Substitutions in a nanobody against a Bacillota transglutaminase-like protein

The target is a transglutaminase-like domain-containing protein from Bacillota, possibly a single domain of it: MVNQIREYAVIFRKAIQSMPMSEFPKSLYFDRFPRGCCGDTSKLFSKFLSSKGIKAYYVWGIRDDEYSHAWLEHDDIIIDLTADQFEEVHEEVIVTKYRDWHSQFEIQNKVALDFEEFNEYNAKRLGAIYKNILNKINEECMKN

The starting nanobody, numbered sequentially along its chain, is: EVQLVESGGGLVQAGGSLRLSCVASGITFNSVFLAWYRQPPGNERDWVATIMGTIPNYADSVKGRFTVSRDNAKNTLYLQMNSLEPEDTATYYCWDELNDIWGQGTLVTVSS

This is the structural model for those sequences.
Amino acid sequence: MVNQIREYAVIFRKAIQSMPMSEFPKSLYFDRFPRGCCGDTSKLFSKFLSSKGIKAYYVWGIRDDEYSHAWLEHDDIIIDLTADQFEEVHEEVIVTKYRDWHSQFEIQNKVALDFEEFNEYNAKRLGAIYKNILNKINEECMKN
Amino acid sequence: EVQLVESGGGLVQAGGSLRLSCVASGITFNSVFLAWYRQPPGNERDWVATIMGTIPNYADSVKGRFTVSRDNAKNTLYLQMNSLEPEDTATYYCWDELNDIWGQGTLVTVSS
Repeated sequence: MVNQIREYAVIFRKAIQSMPMSEFPKSLYFDRFPRGCCGDTSKLFSKFLSSKGIKAYYVWGIRDDEYSHAWLEHDDIIIDLTADQFEEVHEEVIVTKYRDWHSQFEIQNKVALDFEEFNEYNAKRLGAIYKNILNKINEECMKN
Repeated sequence: EVQLVESGGGLVQAGGSLRLSCVASGITFNSVFLAWYRQPPGNERDWVATIMGTIPNYADSVKGRFTVSRDNAKNTLYLQMNSLEPEDTATYYCWDELNDIWGQGTLVTVSS
């Protein structure tokens, strides 16, 4: 399970990093990815995992310096595609059962997420971004 | 207009095998995001297997018994189902996530 999720996460993150800003409609922060993108990226990847039968919880918390962060958890697996927005983290993708670095955050909320049911604004905005990410992954796979 | 058409369902005894097919009509599959779902009678639609390009993933309940594959030359997605159990009884649907297209379904009934 961990290796499957990590493989998906690597593919998903590479797609985001290779996409022009025009493919992130109504988003203010994706030109600085991963900075400021932890919430949106987690929501988008949660949908990707859901289509693979993997249900994940959206988790966010606050650190002692008041900086917030969001990621996903599936059972005891931590899934984080944006932790390298923090200078001490060098991995682009963290998929692990070890709650080491993430233990510094005081969890504020943990919810089963479906952004299409959240509200009309986010459903349209994130849905469009998600479709563009799928198209990008599809194009890369079809080159082979 | 693209349509997905499943076939290969039917009545089979427990321990038996079936091979389901899903064919895209009208155009070639242009999606690497293909999946099988099933809906048991009176229940929600459950994920069975996904194939992303050449990368398969399976529900725990079917691992080692079911195999998803695709043949791009035949424009067809397959589900090989072995060691069938009565709880595998369901209508099976193929899904193209990229285009958000579902097939009409094929019924599989596994008798004890």

All structures and binding effects here are computed and would need confirming by experiment.

Step 1. Asn30Thr, Thr50Ile and Leu98Pro go into the starting nanobody, our first reference. Asn30 in CDR1 hydrogen-bonds through its backbone to target Asn138, and Thr50 in CDR2 bonds to the backbone of target Ser51 and rests against Lys52. Leu98 in CDR3 lies along target Leu134, Asn135 and Asn138, with a backbone bond to Lys131. The variant's predicted affinity sinks far below the reference, and the substitutions are dropped. No reliable binding mode emerges. Proline could distort CDR3, but the three effects cannot be separated.

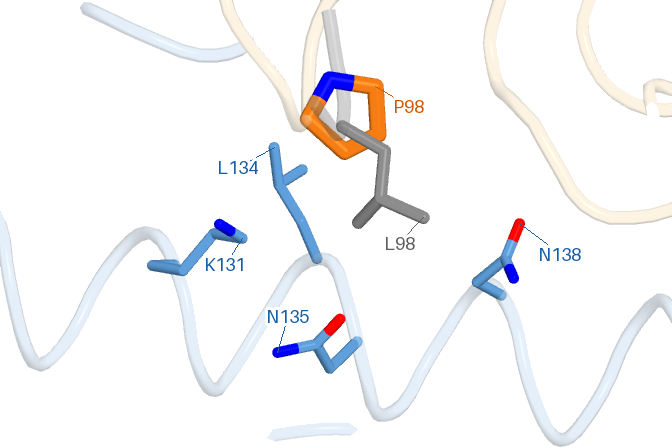
Leu98Pro, laid onto the reference pose near target Lys131, Leu134, Asn135 and Asn138, with the old side chain gray, the new one orange and target residues blue. The close-ups each come from a single predicted structure, whose polar contacts are dashed; only those that persist from model to model count as bonds in the text.

Step 2. Next come Phe29Lys, Met52Gln and Ile55Met. Phe29 in CDR1 has no lasting target contact. In CDR2, Met52 nestles against target Tyr8, Phe48 and Lys52, while Ile55 grazes Glu7. Here's what the trio does in the model: it lowers affinity sharply, and the reference stands. The nanobody can no longer be placed with confidence. Putting a polar amide against two aromatic rings is a plausible cost, though it is not tested alone.

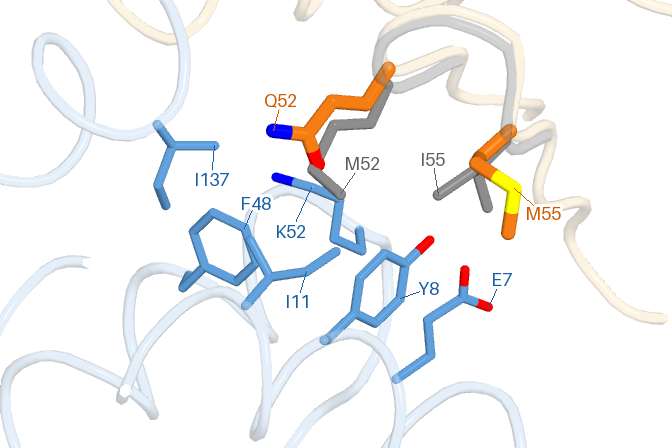
Met52Gln and Ile55Met, laid onto the reference pose near target Glu7, Tyr8, Phe48 and Lys52.

Step 3. Trp95Ala removes an indole at the base of CDR3 that leans on target Ser51. All told, the variant is predicted to bind much more weakly and is discarded. Its position on the target becomes uncertain. So modest a contact hardly explains the loss, and I suspect the ring also supports the nanobody's own binding loops.

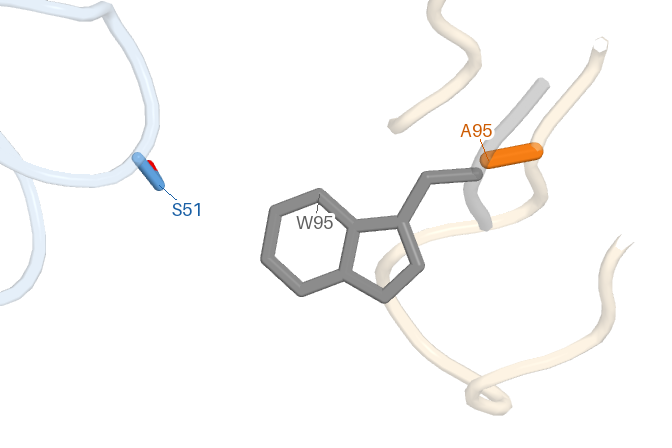
Trp95Ala beside target Ser51.

Step 4. Phe29Val, Met52Leu and Ile55Leu revisit the free position in CDR1, the methionine against target Tyr8, Phe48 and Lys52, and the isoleucine at the edge of Glu7. Predicted affinity stays about level with the reference, which is retained. Val29 brushes target Asn138, Leu52 keeps the aromatic contacts but loses Lys52, and Leu55 settles against Glu7 and Tyr8. The nanobody's Asn57 still touches target Gln4 but loses its hydrogen bond there. Small gains and losses may cancel.

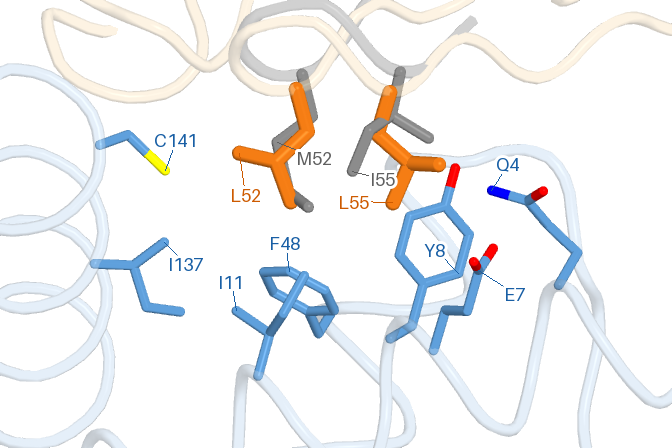
Met52Leu and Ile55Leu near target Glu7, Tyr8, Ile11 and Phe48.

Step 5. Leu98Ile moves the branch point of the side chain lying on target Leu134, Asn135 and Asn138. Here's its computed effect: affinity is essentially unchanged, so leucine stays. Ile98 keeps Leu134, Asn138 and the backbone bond to Lys131, but loses Asn135. CDR1 gives up some contacts with the same helix, while the nanobody's Phe33 gains target Lys52 and its Met52 gains Ile11. An aliphatic residue of the same size seems to fit with a little readjustment.

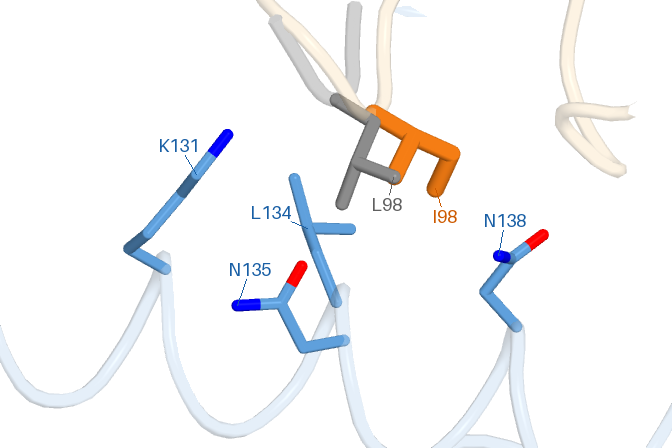
Leu98Ile near target Lys131, Leu134, Asn135 and Asn138.

Step 6. Leu98Trp puts a large aromatic ring where leucine meets target Leu134, Asn135 and Asn138. All told, this variant is expected to bind far more weakly, and it is set aside. The prediction yields no dependable complex. Since isoleucine is tolerated, the likely problem is an indole too bulky to fit against the helix.

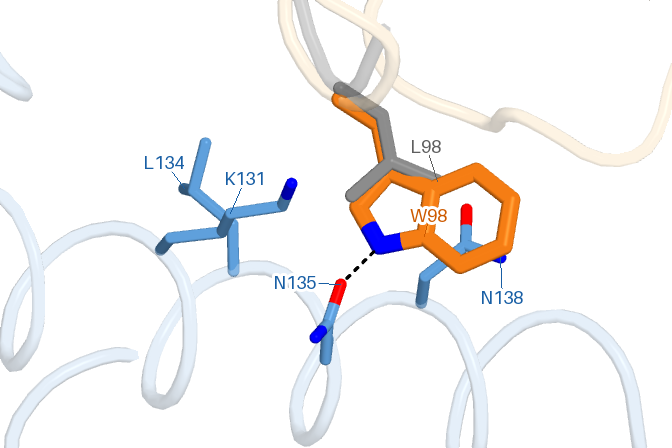
Leu98Trp near target Lys131, Leu134, Asn135 and Asn138.

Step 7. Val32Ile, Ile55Leu and Leu98Asn touch all three CDRs. Val32 contacts target Asn138, Cys141 and Met142, and its backbone bonds to Asn138. Ile55 skims Glu7, and Leu98 covers Leu134 and its neighbors. The variant's computed affinity falls far below the reference, so nothing is kept. There is no trustworthy pose to inspect. Asparagine is close to leucine in size but polar, and would probably cover Leu134 poorly, although the other substitutions may contribute.

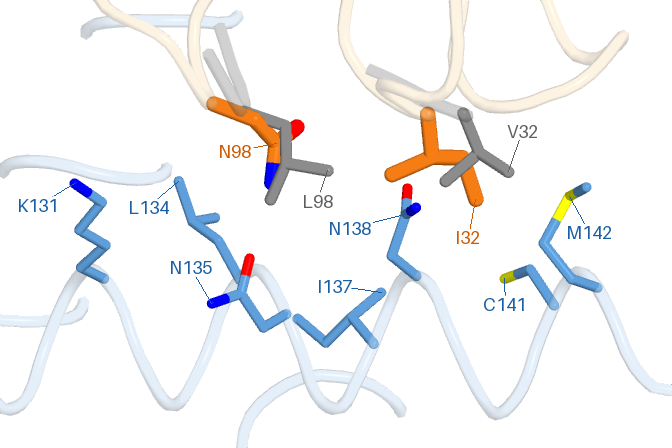
Val32Ile and Leu98Asn along target Leu134, Asn135, Asn138, Cys141 and Met142.

Step 8. Val32Ile and Ile55Leu return, now with Phe29Gly. As before, Val32 sits on target Asn138, Cys141 and Met142, Ile55 just reaches Glu7, and Phe29 has no steady partner. Here's what the set is predicted to do: it raises affinity, making this the new reference. Ile32 keeps Cys141 and its hold on Asn138 but loses Met142, Leu55 lies against Glu7 and Tyr8, and Gly29 stays clear. The bond to target Gln4 passes from Asn57 to the backbone of Pro56. Fuller packing at 55 may help, but Leu55 brought no net gain in step 4, so the credit remains shared. The comparison does point to Leu98Asn as the likely liability in step 7.

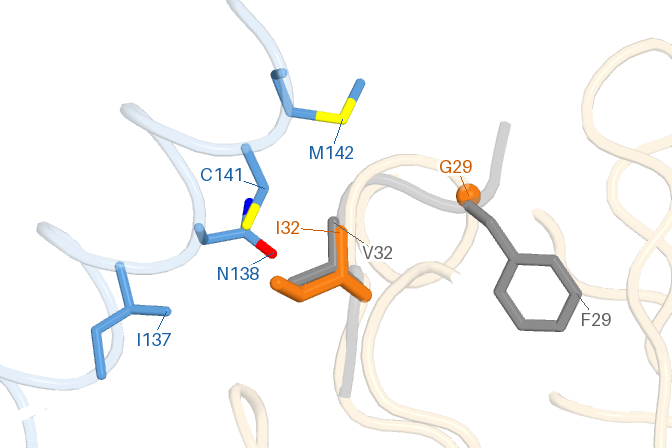
Val32Ile and Phe29Gly, with target Ile137, Asn138, Cys141 and Met142.

Step 9. Asn30Trp replaces a residue whose backbone hydrogen-bonds to target Asn138. All told, the variant's modelled binding is little different, and the reference is unchanged. The bond disappears, and the indole only brushes target Met142. Position 30 appears to lie at the rim, where there is room for bulk but little to gain from it.

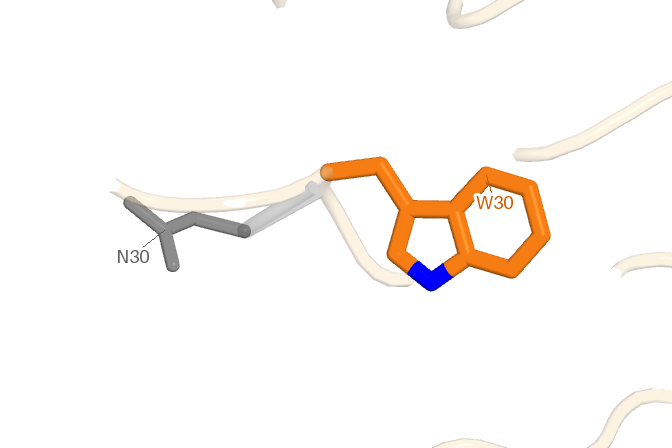
Asn30Trp, with no target residue close enough to be drawn.

Step 10. Asn57Asp puts a charge on the CDR2 residue that bonds to the backbone of target Lys52. Predicted affinity drops below the reference, so asparagine stays. Asp57 bonds to target Tyr8 instead, and the bonds from Thr50 to target Ser51 and from Pro56 to Gln4 vanish too. A carboxylate cannot donate a hydrogen bond to a backbone carbonyl as an amide can, which probably unsettles the loop.

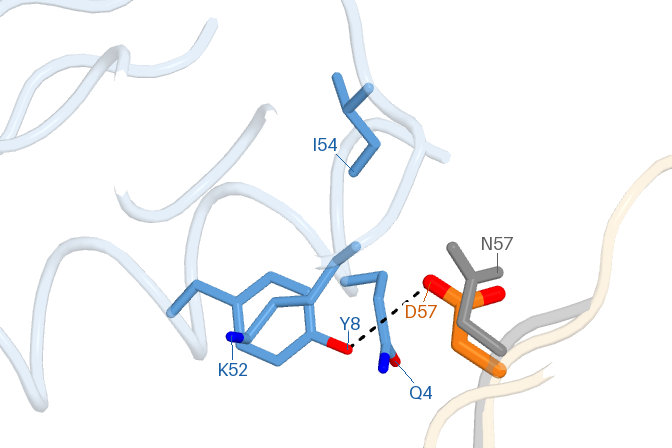
Asn57Asp near target Gln4, Tyr8, Lys52 and Ile54.

Step 11. Pro56Ile changes the neighboring residue, whose backbone bonds to target Gln4. Here's its effect in the calculation: affinity rises, and the variant becomes the reference. Ile56 keeps that bond without adding side-chain contacts. The nanobody's Met52 now reaches target Ile11, and Asn57 trades the Lys52 backbone for bonds to Gln4 and Tyr8. The benefit looks indirect, as though removing the proline ring lets CDR2 sit better against the target's N-terminal helix.

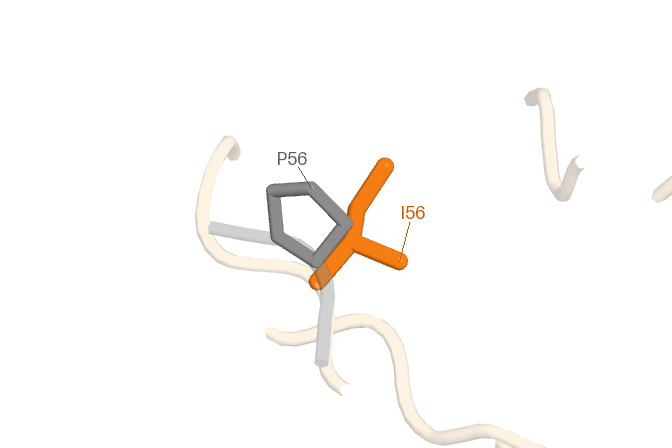
Pro56Ile, with no target residue near enough to appear.

Step 12. Asn30Thr, Thr50Val and Asp100Glu are made together. Asn30 has its backbone bond to target Asn138, Thr50 bonds to the Ser51 backbone and touches Lys52, and Asp100 in CDR3 makes no consistent contact. All told, the variant is predicted to bind more strongly and takes over as the reference. Both hydrogen bonds go: Thr30 only grazes Asn138 and Met142, Val50 simply rests on Lys52, and Glu100 remains free. Leu55 gains target Gln4, Asn57 returns from Gln4 and Tyr8 to the Lys52 backbone, and the nanobody's Met52 loses that lysine. Valine has threonine's shape and may suit the lysine's aliphatic stem, but the contacts do not clearly explain the gain.

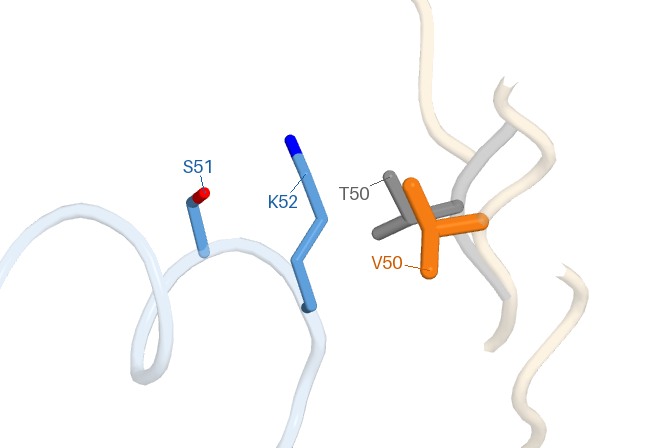
Thr50Val beside target Ser51 and Lys52.

Step 13. Thr30Asn and Val50Thr undo two of those substitutions, and Asn57Thr joins them. Thr30 lightly touches target Asn138 and Met142, Val50 rests on Lys52, and Asn57 bonds to that lysine's backbone. The variant's expected affinity falls below the reference, and it is not carried forward. The bonds to Asn138 and Ser51 return and Thr57 keeps the one to Lys52, while Leu55 loses Gln4. Restoring hydrogen bonds is apparently not enough, perhaps because they barely repay the cost of displacing water. Thr57 may also play a part.

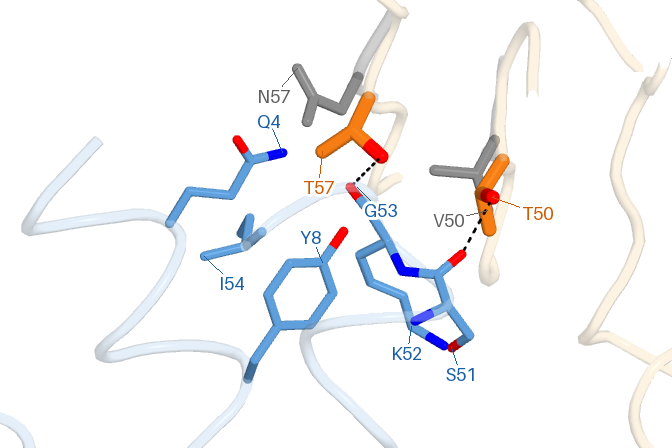
Asn57Thr and Val50Thr near target Gln4, Tyr8, Ser51 and Lys52.

Step 14. Ile32Ser, Val50Leu and Met52Leu alter three hydrophobic contacts: Ile32 on target Asn138 and Cys141, Val50 on Lys52, and Met52 on Tyr8, Ile11 and Phe48. Here's what they do to predicted affinity: they lower it greatly, and the reference holds. Ser32 keeps Cys141 and adds a side-chain bond to Asn138, Leu50 stays on Lys52, and Leu98 shows a backbone bond to Lys131. However, Leu52 only skims Phe48, Lys52 and Cys141, and Leu55 loses Gln4. Lost hydrophobic packing is the likely cause. Leu52 was tolerated in step 4, so its poor seating here may depend on the surrounding substitutions.

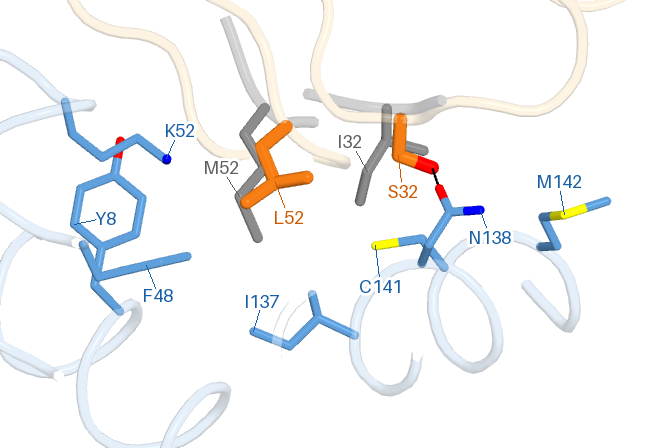
Ile32Ser and Met52Leu near target Tyr8, Phe48, Lys52, Asn138 and Cys141.

Step 15. Leu55Gln, Ile56Leu and Glu97Asp span CDR2 and CDR3. Leu55 lies along target Gln4, Glu7 and Tyr8, and the Ile56 backbone bonds to Gln4. Glu97 forms a salt bridge with target Lys52, bonds to Ser51 and Tyr130, and presses against Tyr130 and Leu134. All told, the variant is computed to bind far more weakly and is rejected. No well-defined complex forms in the model. Aspartate may be too short for that polar network, and glutamine may cover Tyr8 less well, but neither is isolated.

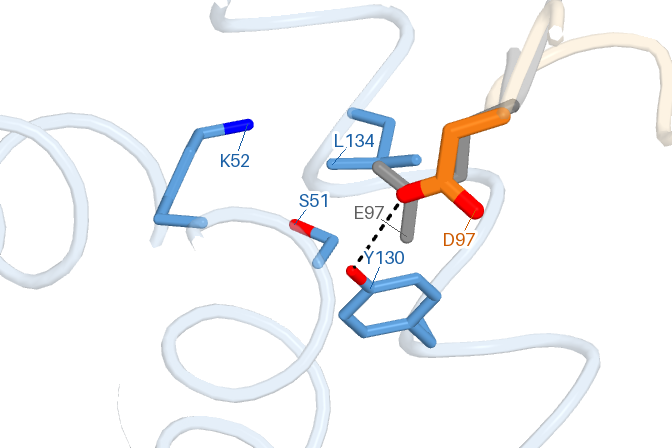
Glu97Asp among target Ser51, Lys52, Tyr130 and Leu134.

The best design is the one from step 12, carrying Phe29Gly, Asn30Thr, Val32Ile, Thr50Val, Ile55Leu, Pro56Ile and Asp100Glu. It is predicted to bind far better than the start, with a confidently modelled interface. Its sequence is: EVQLVESGGGLVQAGGSLRLSCVASGITGTSIFLAWYRQPPGNERDWVAVIMGTLINYADSVKGRFTVSRDNAKNTLYLQMNSLEPEDTATYYCWDELNEIWGQGTLVTVSS

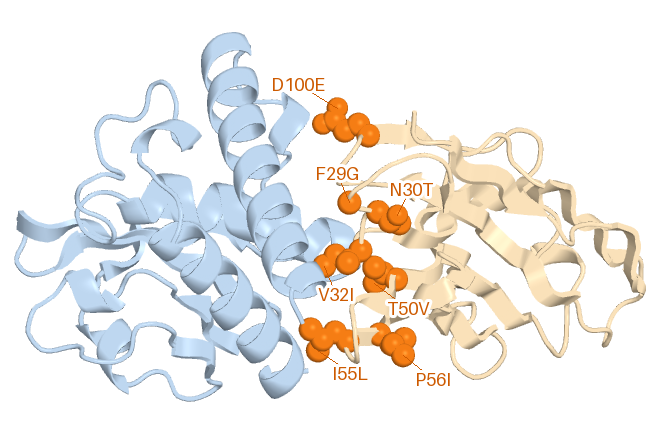
The final complex, with the target pale blue, the nanobody pale orange and side chains that differ from the start as orange spheres.

The predictions favor closely fitted hydrophobic side chains across this largely helical site. Along the target's C-terminal helix, that means Ile32 on Asn138 and Cys141, the Phe33 ring on Leu134, Ile137 and nearby Phe48, and leucine or isoleucine at 98. The nanobody's Met52 and Leu55 cover the patch around target Tyr8, while Val50 and framework Trp47 lie against target Lys52. Phe33 and Trp47 were never varied, so their importance is inferred from contacts.

On the polar side, the models favor the long acidic Glu97 reaching target Ser51, Lys52 and Tyr130, and Asn57 as a neutral donor to the Lys52 backbone. They also prefer isoleucine to proline at 56 and tryptophan to alanine at 95, whereas position 30 is permissive. They argue against a negative charge at 57 and great bulk at 98. Less certainly, because these came in combinations, they disfavor proline at 98, a shorter acid at 97, and polar residues at 32, 52, 55 or 98, even where an extra hydrogen bond is on offer.